# An antibody Fv against a probable chorismate pyruvate-lyase

The binder covers a surface made of a loop, short helices and neighbouring strands, where nonpolar patches lie among charged side chains. The target is a probable chorismate pyruvate-lyase from Endonucleobacter, possibly one domain of it. All structures and outcomes here come from computation, not measurement.

Target: MSFFHHSNLSWQPFRLIREALPADIKDLLLDRGSLTEKLKKKYRDAFTVSVIRHSWAKPSLSEQQFLGNNDSEFSIREVLLICGGRPRVFARSVFPRCSVNGPNEGLLKLGNKPLGEFLFSHINLTRGAIELAKLPASQFNKHLGYQYTDETTWGRRSLLHLNDKPISVCEFFLPEPKQ

Starting design: VH: QVQLQESGPGLVKPSETLSLTCTVSGGSIINRYILWGWIRQPPGKGLEWIGSINYSGITLYNPSLKSRVTISVDTSKNQFSLKMNSMTAADTAVYYCARVDLGYDPNNPYYEYTYFTYWGQGTLVTVSS VL: QSALTQPPSVSGAPGQRVAISCTGSSANTGDLTYVHWYQQLPRTAPKLLIYGGNSRPSGVPDRFSGSQSGTSASLVITGLQPEDEADYFCQSDYKKTVNTVFGTGTKVTVL

The two are predicted to dock like this:
């Protein structure tokens, strides 16, 4: 939570970072299929979603600017994608109030259901800007309660429009924790 | 409204380093979806992109020139600069700085594109002894 | 490195239609993203004429239009005017690289 407000996250357009990405991260990001489907296929019954929180909260200024800064209230959902008993992805979704009304009400009721499955079941989903950032994995230690080293982890944030309303989805690809 | 102005020497000796600066006025160099680019045009010939930089210092270079080009940015002066090593007569050209806008393919946002919205007047750089 | 190919010149009388092609290399680069067009009057810097394939900046007349498919694009000038006599350059990015490339340039002559 605090690192989204105070961290040195530098979100950059994909074009600027594309050639610096490790090959395995680049392949994962450029796969046009659902991240959730790919992980479920690889891990089958060992894939679960662990909800860290889903509540009304104030997002960072960067997140508000990325969304277009149209609202005073935001629903924030943070989850871990647990694959083979290990956290593989930290995901943070930011939903302005205008984006969870009416046909989008299901966003508030996701529980532990994968967001990707919900989004890709809708005909009126469009994709907008994609940005990348890197930070030391140890920045997650306090927030997630794991013991990562300072190795680089990469994150993606995506601007999406569901029934013409903006949402943002951020995913960080976590390394193996050292314990 | 945004204006760009190149500055630097018009004459460079062979094997020496070209150094040019572009001063941006009428707008801030700090913008997440704007790059700042260098393009050159040999007399009577076409345009060649040299490279681009964003406000945070991340660069993209033409692969054919990358080994001898460095682009930098100074946000406190609202400026960006080009250095090109090992100049030869083939590098004689008008050098332009330009604002570069970044756009997205609406069908696939991973297919980003760039275009040059505002150009400086250009400065002729002659490589001669 | 691989410049986009344009015809060296085209000509037309005032009021006529001229078209300028812009074609990318097919080898190792894939399709183009959107193609952009620049007008360069004699002894001046290029000016953006068309961006995003067919969008016109403020102040560009609607007699200028663009279209594209795959690795090819076209700039069309209808109702050709004497002031349209200039060099025209296309520019694009290939989808599979971060390389930005310009076309070889086309001189438009108004007869």
């Amino acid at each position: 939570m605090s690192f989204f407000h105070h961290s040195n996250l530098s979100w950059q357009p994909f074009r600027l970072i594309r050639e610096a990405l490790p090959a395995d991260i680049k392949d994962l990001l450029l796969d046009r299929g659902s991240l959730t489907e790919k992980l479920k296929k690889k891990y089958r019954d060992a894939f679960t979603v662990s909800v860290i929180r889903h509540s009304w909260a104030k997002p960072s200024l960067s997140e508000q600017q990325f969304l277009g800064n149209n609202d005073s209230e935001f629903s924030i959902r943070e989850v871990l994608l647990i694959c083979g008993g290990r956290p593989r992805v930290f995901a943070r979704s930011v939903f302005p109030r205008c984006s969870v009304n009416g046909p989008n009400e299901g966003l508030l009721k996701l529980g532990n259901k994968p967001l990707g499955e919900f989004l890709f079941s809708h005909i009126n989903l469009t994709r907008g800007a994609i940005e990348l950032a890197k930070l030391p994995a140890s920045q997650f230690n306090k927030h997630l309660g794991y013991q990562y080293t300072d190795e680089t982890t990469w994150g993606r944030r995506s601007l999406l429009h569901l029934n013409d309303k903006p949402i943002s989805v951020c995913e960080f690809f976590l390394p193996e924790p050292k314990q | 409204q945004v204006q760009l102005q190149e500055s630097g020497p018009g004459l460079v000796k062979p094997s020496e380093t070209l150094s040019l600066t572009c001063t941006v006025s009428g707008g801030s160099i700090i913008n997440r979806y704007i790059l700042w680019g260098w393009i050159r045009q040999p007399p009577g010939k076409g345009l060649e992109w040299i490279g681009s930089i964003n406000y945070s210092g991340i660069t993209l270079y033409n692969p054919s020139l990358k080994s001898r080009v460095t682009i930098s940015v100074d946000t406190s002066k609202n400026q960006f600069s080009l250095k090109m090593n090992s100049m030869t007569a083939a590098d004689t050209a008008v050098y332009y700085c330009a604002r570069v806008d970044l756009g997205y393919d609406p069908n696939n946002p991973y297919y980003e594109y760039t275009y040059f919205t505002y150009w400086g007047q250009g400065t002729l750089v002659t490589v001669s002894s | 490195q691989s410049a986009l190919t344009q015809p060296p010149s085209v000509s037309g009388a005032p009021g006529q239609r001229v078209a300028i092609s812009c074609t990318g290399s097919s080898a190792n680069t894939g399709d183009l993203t959107y193609v952009h067009w620049y007008q360069q009057l004699p002894r001046t810097a290029p000016k953006l004429l068309i961006y995003g394939g067919n969008s016109r900046p403020s102040g560009v007349p609607d007699r200028f239009s663009g279209s594209q498919s795959g690795t090819s694009a076209s700039l069309v000038i209808t109702g050709l005017q004497p002031e349209d006599e200039a060099d025209y350059f296309c520019q694009s990015d290939y989808k599979k690289t971060v390389n930005t490339v310009f076309g070889t340039g086309t001189k438009v002559t108004v007869l």

Binder residues are marked VH or VL and numbered sequentially along each chain, without an antibody numbering scheme. Unmarked residues belong to the target. Each step modifies the best design so far and is compared with it.

## The CDR-H2 and CDR-H3 contacts

What happens with tryptophan in place of VH Ile58 and leucine in place of VH Tyr110? The isoleucine rests on Gln12 and Leu16. The tyrosine lies against Phe14, Leu29, Leu30 and Ile130, and hydrogen-bonds to Arg156 and the Leu29 backbone. The pair ranks far worse, with no reliable binding geometry. Leucine lacks tyrosine's reach and hydroxyl, but the bulky tryptophan could also be responsible.

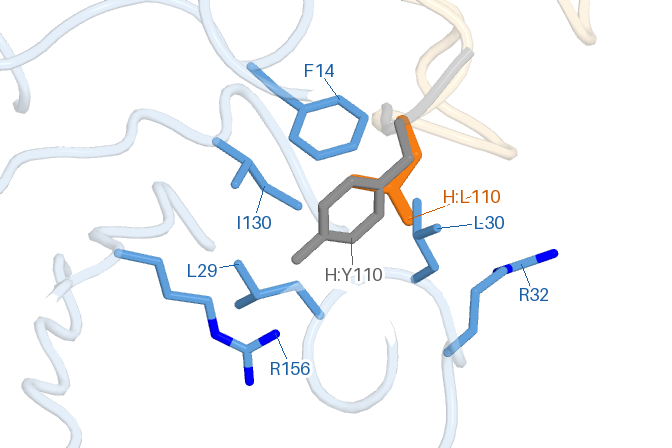
Leucine in place of VH Tyr110 near Phe14, Leu29, Leu30, Ile130 and Arg156, with old side chains gray, new ones orange and target residues blue. Throughout, dashed lines are the polar contacts of just the one model drawn; the text counts only contacts that most of the models share.

How does the design fare with histidine in place of VH Ser56 and glutamine in place of VL Asn99? The serine hydrogen-bonds to Gln12, while the asparagine grazes Arg15. It comes out behind in the prediction, and its placement is uncertain. Histidine may be too large to keep the serine's bond.

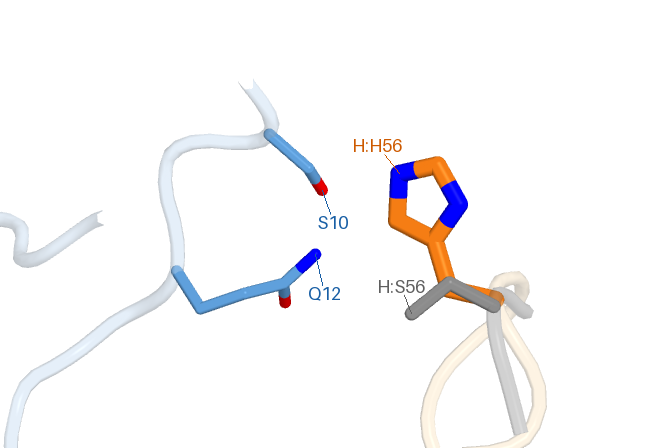
Histidine in place of VH Ser56, beside Ser10 and Gln12.

What about threonine in place of VH Ser56, valine in place of VH Tyr104 and asparagine in place of VH Tyr110? These residues touch Gln12, Ala129 and the patch around Leu30, respectively. The result is a large predicted loss without a dependable model of the complex. Removing both aromatic rings plausibly leaves nonpolar surface uncovered.

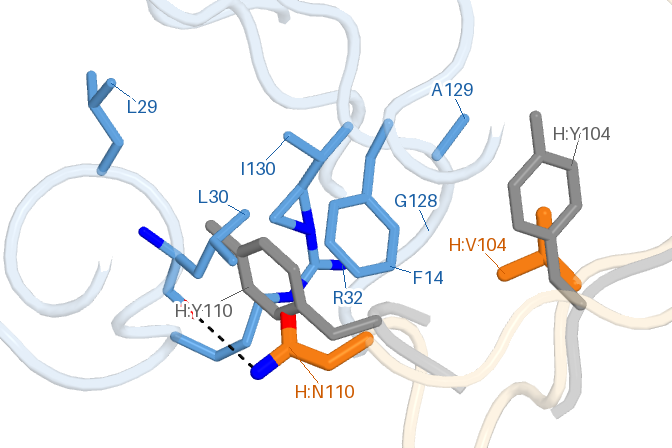
Asparagine in place of VH Tyr110 and valine in place of VH Tyr104, with Phe14, Leu29, Leu30, Ala129 and Ile130.

## The helix at Arg15 and the strand at Glu131

What follows from glutamine in place of VH Glu112 and proline in place of VL Val98? The glutamate packs against Phe14 and Arg15 and hydrogen-bonds to their backbone. The valine contacts Arg15 and Glu19. Predicted affinity rises, and both substitutions are kept. Glutamine adds a hydrogen bond to the Ile130 backbone, while proline retains a backbone bond to Arg15 and contact with Glu19. An amide can donate as well as accept hydrogen bonds, which may suit this site, though proline could share the credit.

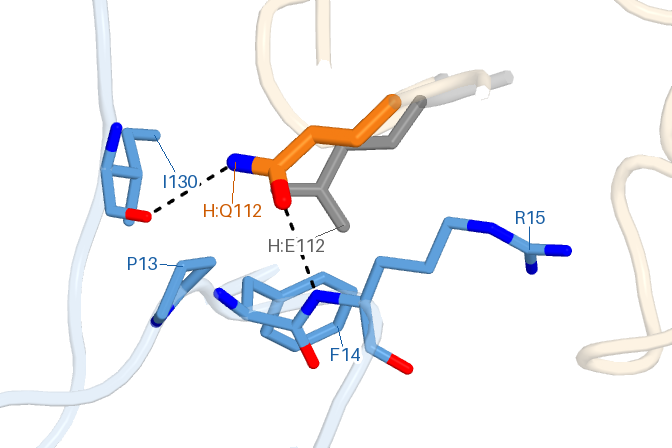
Glutamine in place of VH Glu112, among Pro13, Phe14, Arg15 and Ile130.

How does tryptophan in place of VH Tyr33 compare? The tyrosine lies on Pro13 and Glu131 and hydrogen-bonds to the latter. This single substitution is predicted to be beneficial and is carried forward. Tryptophan keeps those contacts and reaches Ala129, and VH Arg32 now packs against Trp11. The larger ring probably covers more surface while still offering a hydrogen-bond donor.

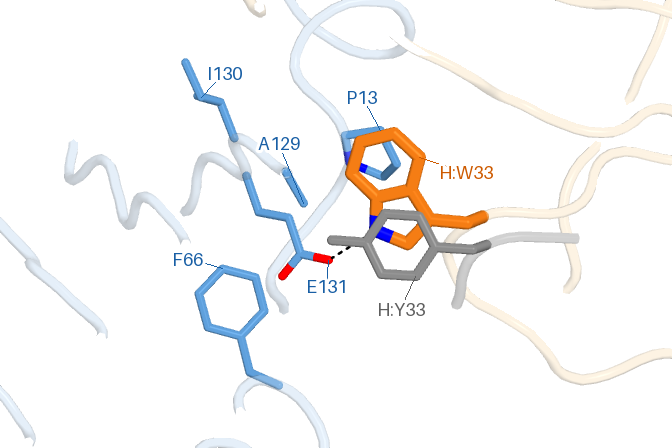
Tryptophan in place of VH Tyr33, near Pro13, Ala129 and Glu131.

What comes of serine in place of VH Arg32, phenylalanine in place of VH Tyr104 and arginine in place of VH Tyr110? The original arginine touches Trp11 and forms a salt bridge with Glu131, close to the like-charged Arg157. The tyrosines cover Gly128 and Ala129, and the Leu30 patch, respectively. Predicted affinity falls sharply. Phenylalanine preserves its contacts, but serine loses the salt bridge. The new arginine pairs with Asp27 and leaves Leu29, Leu30 and Ile130, while VH Gln112 loses its bonds to the Phe14 and Ile130 backbone. The new charge pair apparently cannot repay these losses.

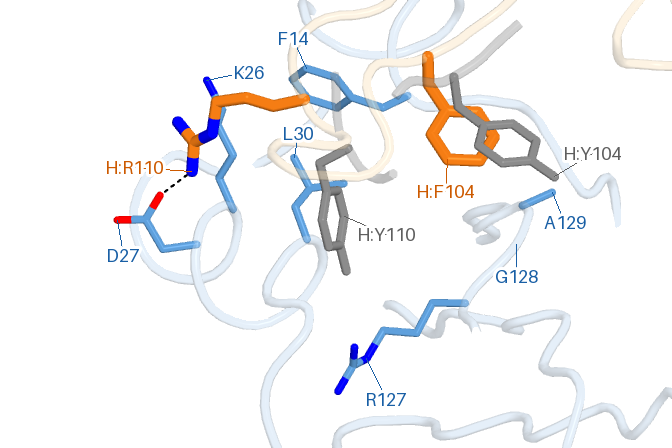
Arginine in place of VH Tyr110 and phenylalanine in place of VH Tyr104, with Phe14, Asp27, Leu30, Gly128 and Ala129.

## The light chain and neighbouring heavy-chain loops

What is the effect of aspartate in place of VH Asn108, serine in place of VL Asn54 and threonine in place of VL Asp93? The first position brushes the target's Arg32, the second makes no lasting contact, and the third forms a salt bridge with Arg15. This step ranks far worse and yields no trustworthy structure. Leaving Arg15 without an acidic partner may contribute.

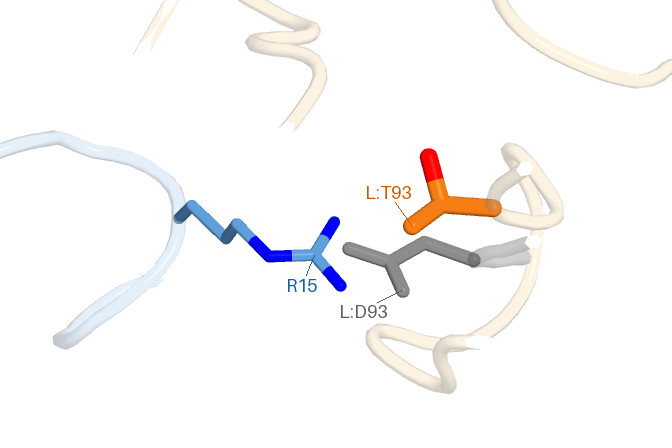
Threonine in place of VL Asp93, beside Arg15.

How do serine in place of VH Ile58, tryptophan in place of VH Tyr113 and glutamate in place of VL Thr100 perform? The isoleucine contacts Gln12 and Leu16, and the others only skim Arg15. Together they are predicted to be strongly deleterious, with the binding mode unresolved. Serine offers Leu16 little nonpolar surface, but crowding near Arg15 is also possible.

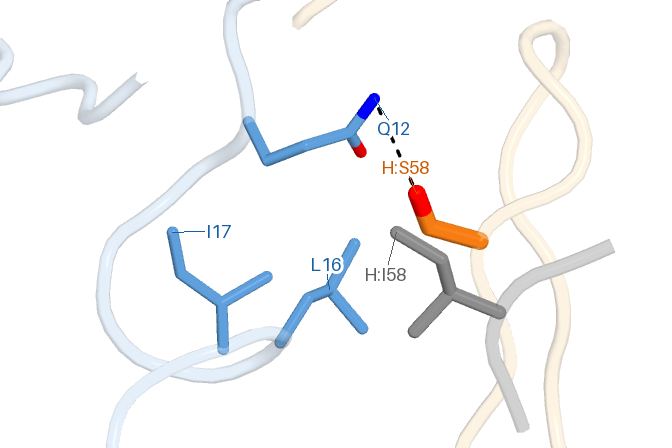
Serine in place of VH Ile58, near Gln12, Leu16 and Ile17.

What results from serine in place of VH Leu102, aspartate in place of VH Tyr110 and glycine in place of VL Lys96? The leucine sits on Pro13 and Arg15, the tyrosine covers the Leu30 patch, and the lysine brushes Arg18 and Glu19. The design comes out far behind in the prediction and cannot be placed reliably. A carboxylate among nonpolar residues is one likely cost.

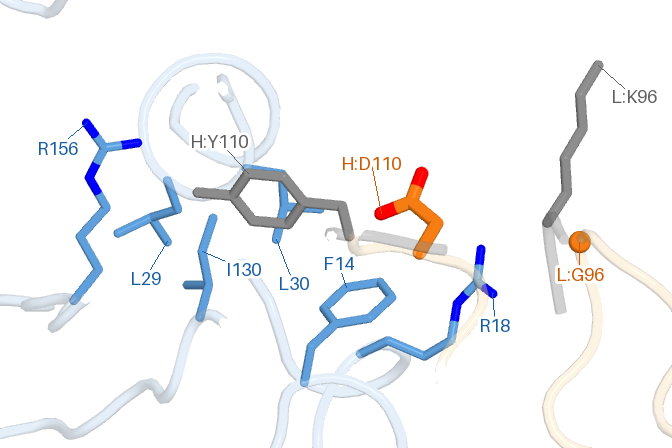
Aspartate in place of VH Tyr110 and glycine in place of VL Lys96, with Phe14, Arg18, Leu29, Leu30, Ile130 and Arg156.

What about glycine in place of VH Leu35, phenylalanine in place of VH Tyr110 and glycine in place of VL Tyr94? The leucine packs against Leu16, the VH tyrosine bonds to Arg156 from its patch, and the VL tyrosine grazes Arg18. The predicted loss is large and the geometry uncertain. Phenylalanine lacks the hydroxyl, but the glycines remove packing and may loosen the loops, so the hydroxyl's value is not isolated.

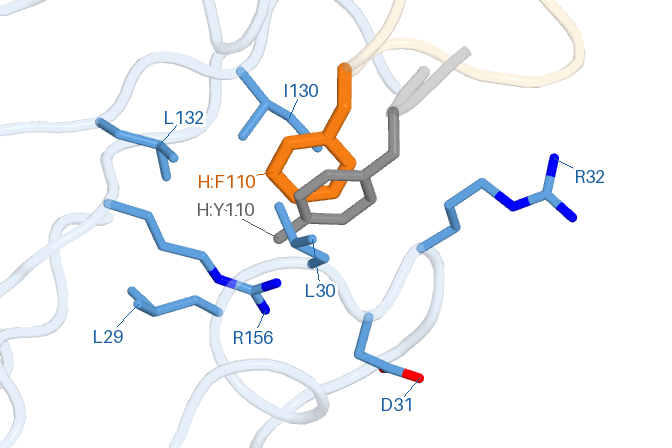
Phenylalanine in place of VH Tyr110, near Leu29, Leu30, Ile130 and Arg156.

## Around Arg15 and Pro13

How does the design respond to methionine in place of VH Ile29, glutamate in place of VH Thr114 and valine in place of VL Thr100? The isoleucine has no steady target contact, the VH threonine packs on Arg15, and the VL threonine just reaches it. This step brings a predicted gain and becomes the best design so far. Glutamate forms a salt bridge with Arg15, while the other two positions interact much as before. VH Tyr110 regains its bond to the Leu29 backbone, although VH Leu102 and VL Pro98 shed contacts. The salt bridge is the likeliest explanation, but is not tested alone.

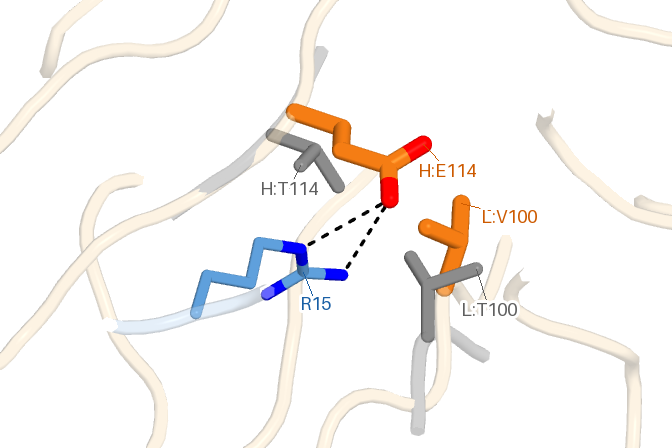
Glutamate in place of VH Thr114 and valine in place of VL Thr100, beside Arg15.

What does valine in place of VH Trp33 do? The tryptophan spans Pro13, Ala129 and Glu131, hydrogen-bonding to the glutamate. Predicted affinity falls. Valine holds none of these contacts, presumably because it is too short and has no side-chain donor.

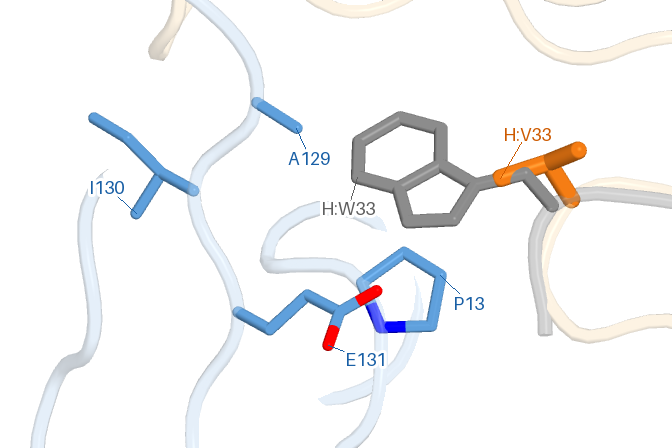
Valine in place of VH Trp33, near Pro13, Ala129 and Glu131.

What happens with asparagine in place of VH Tyr111, serine in place of VL Asp93 and phenylalanine in place of VL Tyr94? Neither tyrosine steadily touches the target, while the aspartate pairs with Arg15. The combination ranks better, and all three are kept. The aspartate's salt bridge disappears, but the backbones of VL Phe94, VL Thr97 and VL Asn99 now hydrogen-bond to Arg15, and VL Lys96 packs on Arg18. VH Glu114, absent when threonine was tried at VL position 93, may make the aspartate dispensable. The contacts do not explain what the new asparagine contributes.

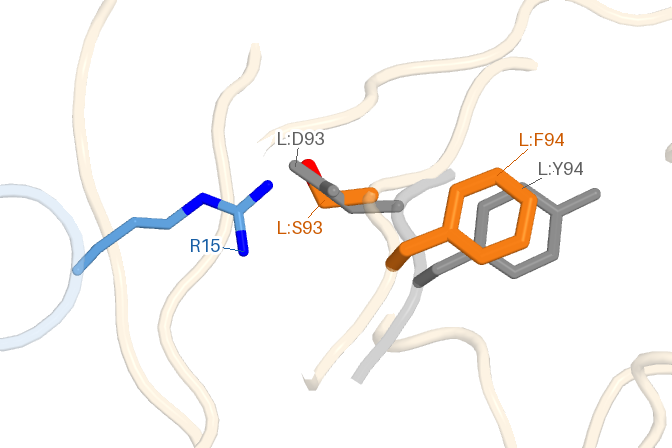
Serine in place of VL Asp93 and phenylalanine in place of VL Tyr94, beside Arg15.

How do glutamate in place of VH Trp33 and methionine in place of VH Leu102 fare? Both original residues touch Pro13, and the tryptophan also meets Ala129 and Glu131. They come out far behind in the prediction. Methionine keeps Pro13 and adds Arg15, but glutamate loses the ring's contacts and sits near Glu131. Lost packing and charge repulsion probably combine.

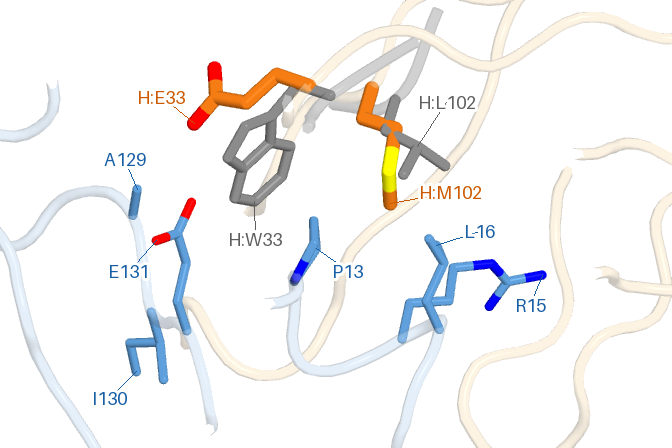
Glutamate in place of VH Trp33 and methionine in place of VH Leu102, with Pro13, Arg15, Ala129 and Glu131.

What follows from histidine in place of VH Trp33 and leucine in place of VH Gln112? The tryptophan covers Pro13, Ala129 and Glu131, and the glutamine bonds to the backbone of Phe14, Arg15 and Ile130. The pair is predicted to be strongly deleterious. Histidine only brushes Glu131, and leucine packs on Pro13 and Arg15 but cannot make the amide's hydrogen bonds. Either loss could matter.

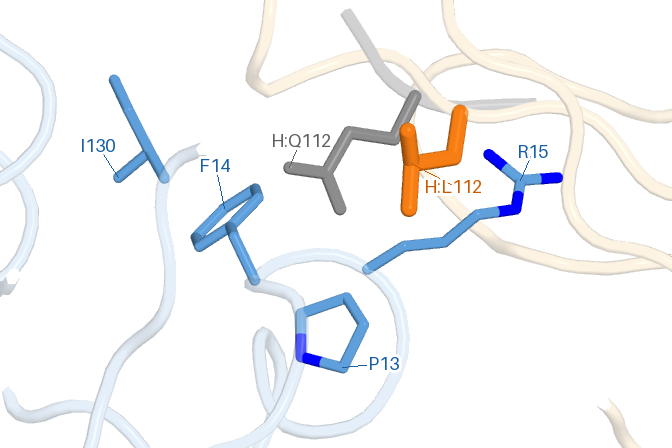
Leucine in place of VH Gln112, among Pro13, Phe14, Arg15 and Ile130.

## The whole interface

The overall best design carries Met29, Trp33, Asn111, Gln112 and Glu114 in VH, and Ser93, Phe94, Pro98 and Val100 in VL. It ranks far better than the start, with a confidently modelled interface.

Final design: VH: QVQLQESGPGLVKPSETLSLTCTVSGGSMINRWILWGWIRQPPGKGLEWIGSINYSGITLYNPSLKSRVTISVDTSKNQFSLKMNSMTAADTAVYYCARVDLGYDPNNPYNQYEYFTYWGQGTLVTVSS VL: QSALTQPPSVSGAPGQRVAISCTGSSANTGDLTYVHWYQQLPRTAPKLLIYGGNSRPSGVPDRFSGSQSGTSASLVITGLQPEDEADYFCQSSFKKTPNVVFGTGTKVTVL

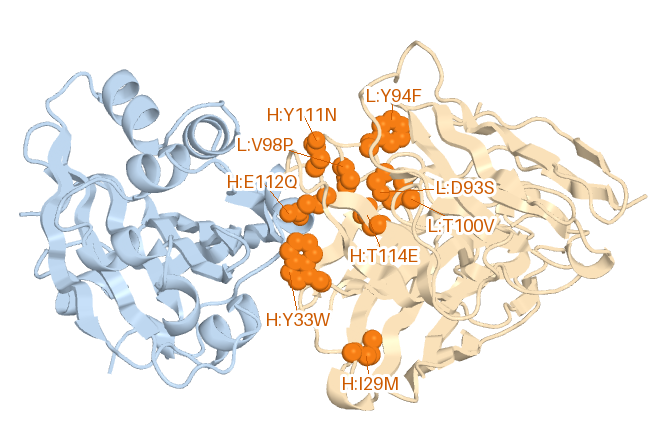
The final complex, with the target pale blue, the binder pale orange and side chains that differ from the start as orange spheres.

The predictions favor a large aromatic donor at VH position 33, spanning Pro13, Ala129 and Glu131. Tryptophan has the most direct support, beating tyrosine and valine in single substitutions. They also favor keeping VH Tyr110 on the nonpolar patch beside Arg156: every design replacing it ranks far worse, though always with other changes.

Evidence from combined substitutions favors an amide at VH position 112 for the target's backbone, and an acid at VH position 114 for Arg15, supported by CDR-L3 backbone bonds. The best model also retains VH Arg32 against Glu131, a small polar VH Ser56 at Gln12, and nonpolar VH Leu35, VH Ile58 and VH Leu102 along the stretch from Gln12 to Leu16.

The predictions argue against shrinking these packing side chains, putting charge on the Leu30 patch, placing an acid beside Glu131, or leaving Arg15 without an acidic partner.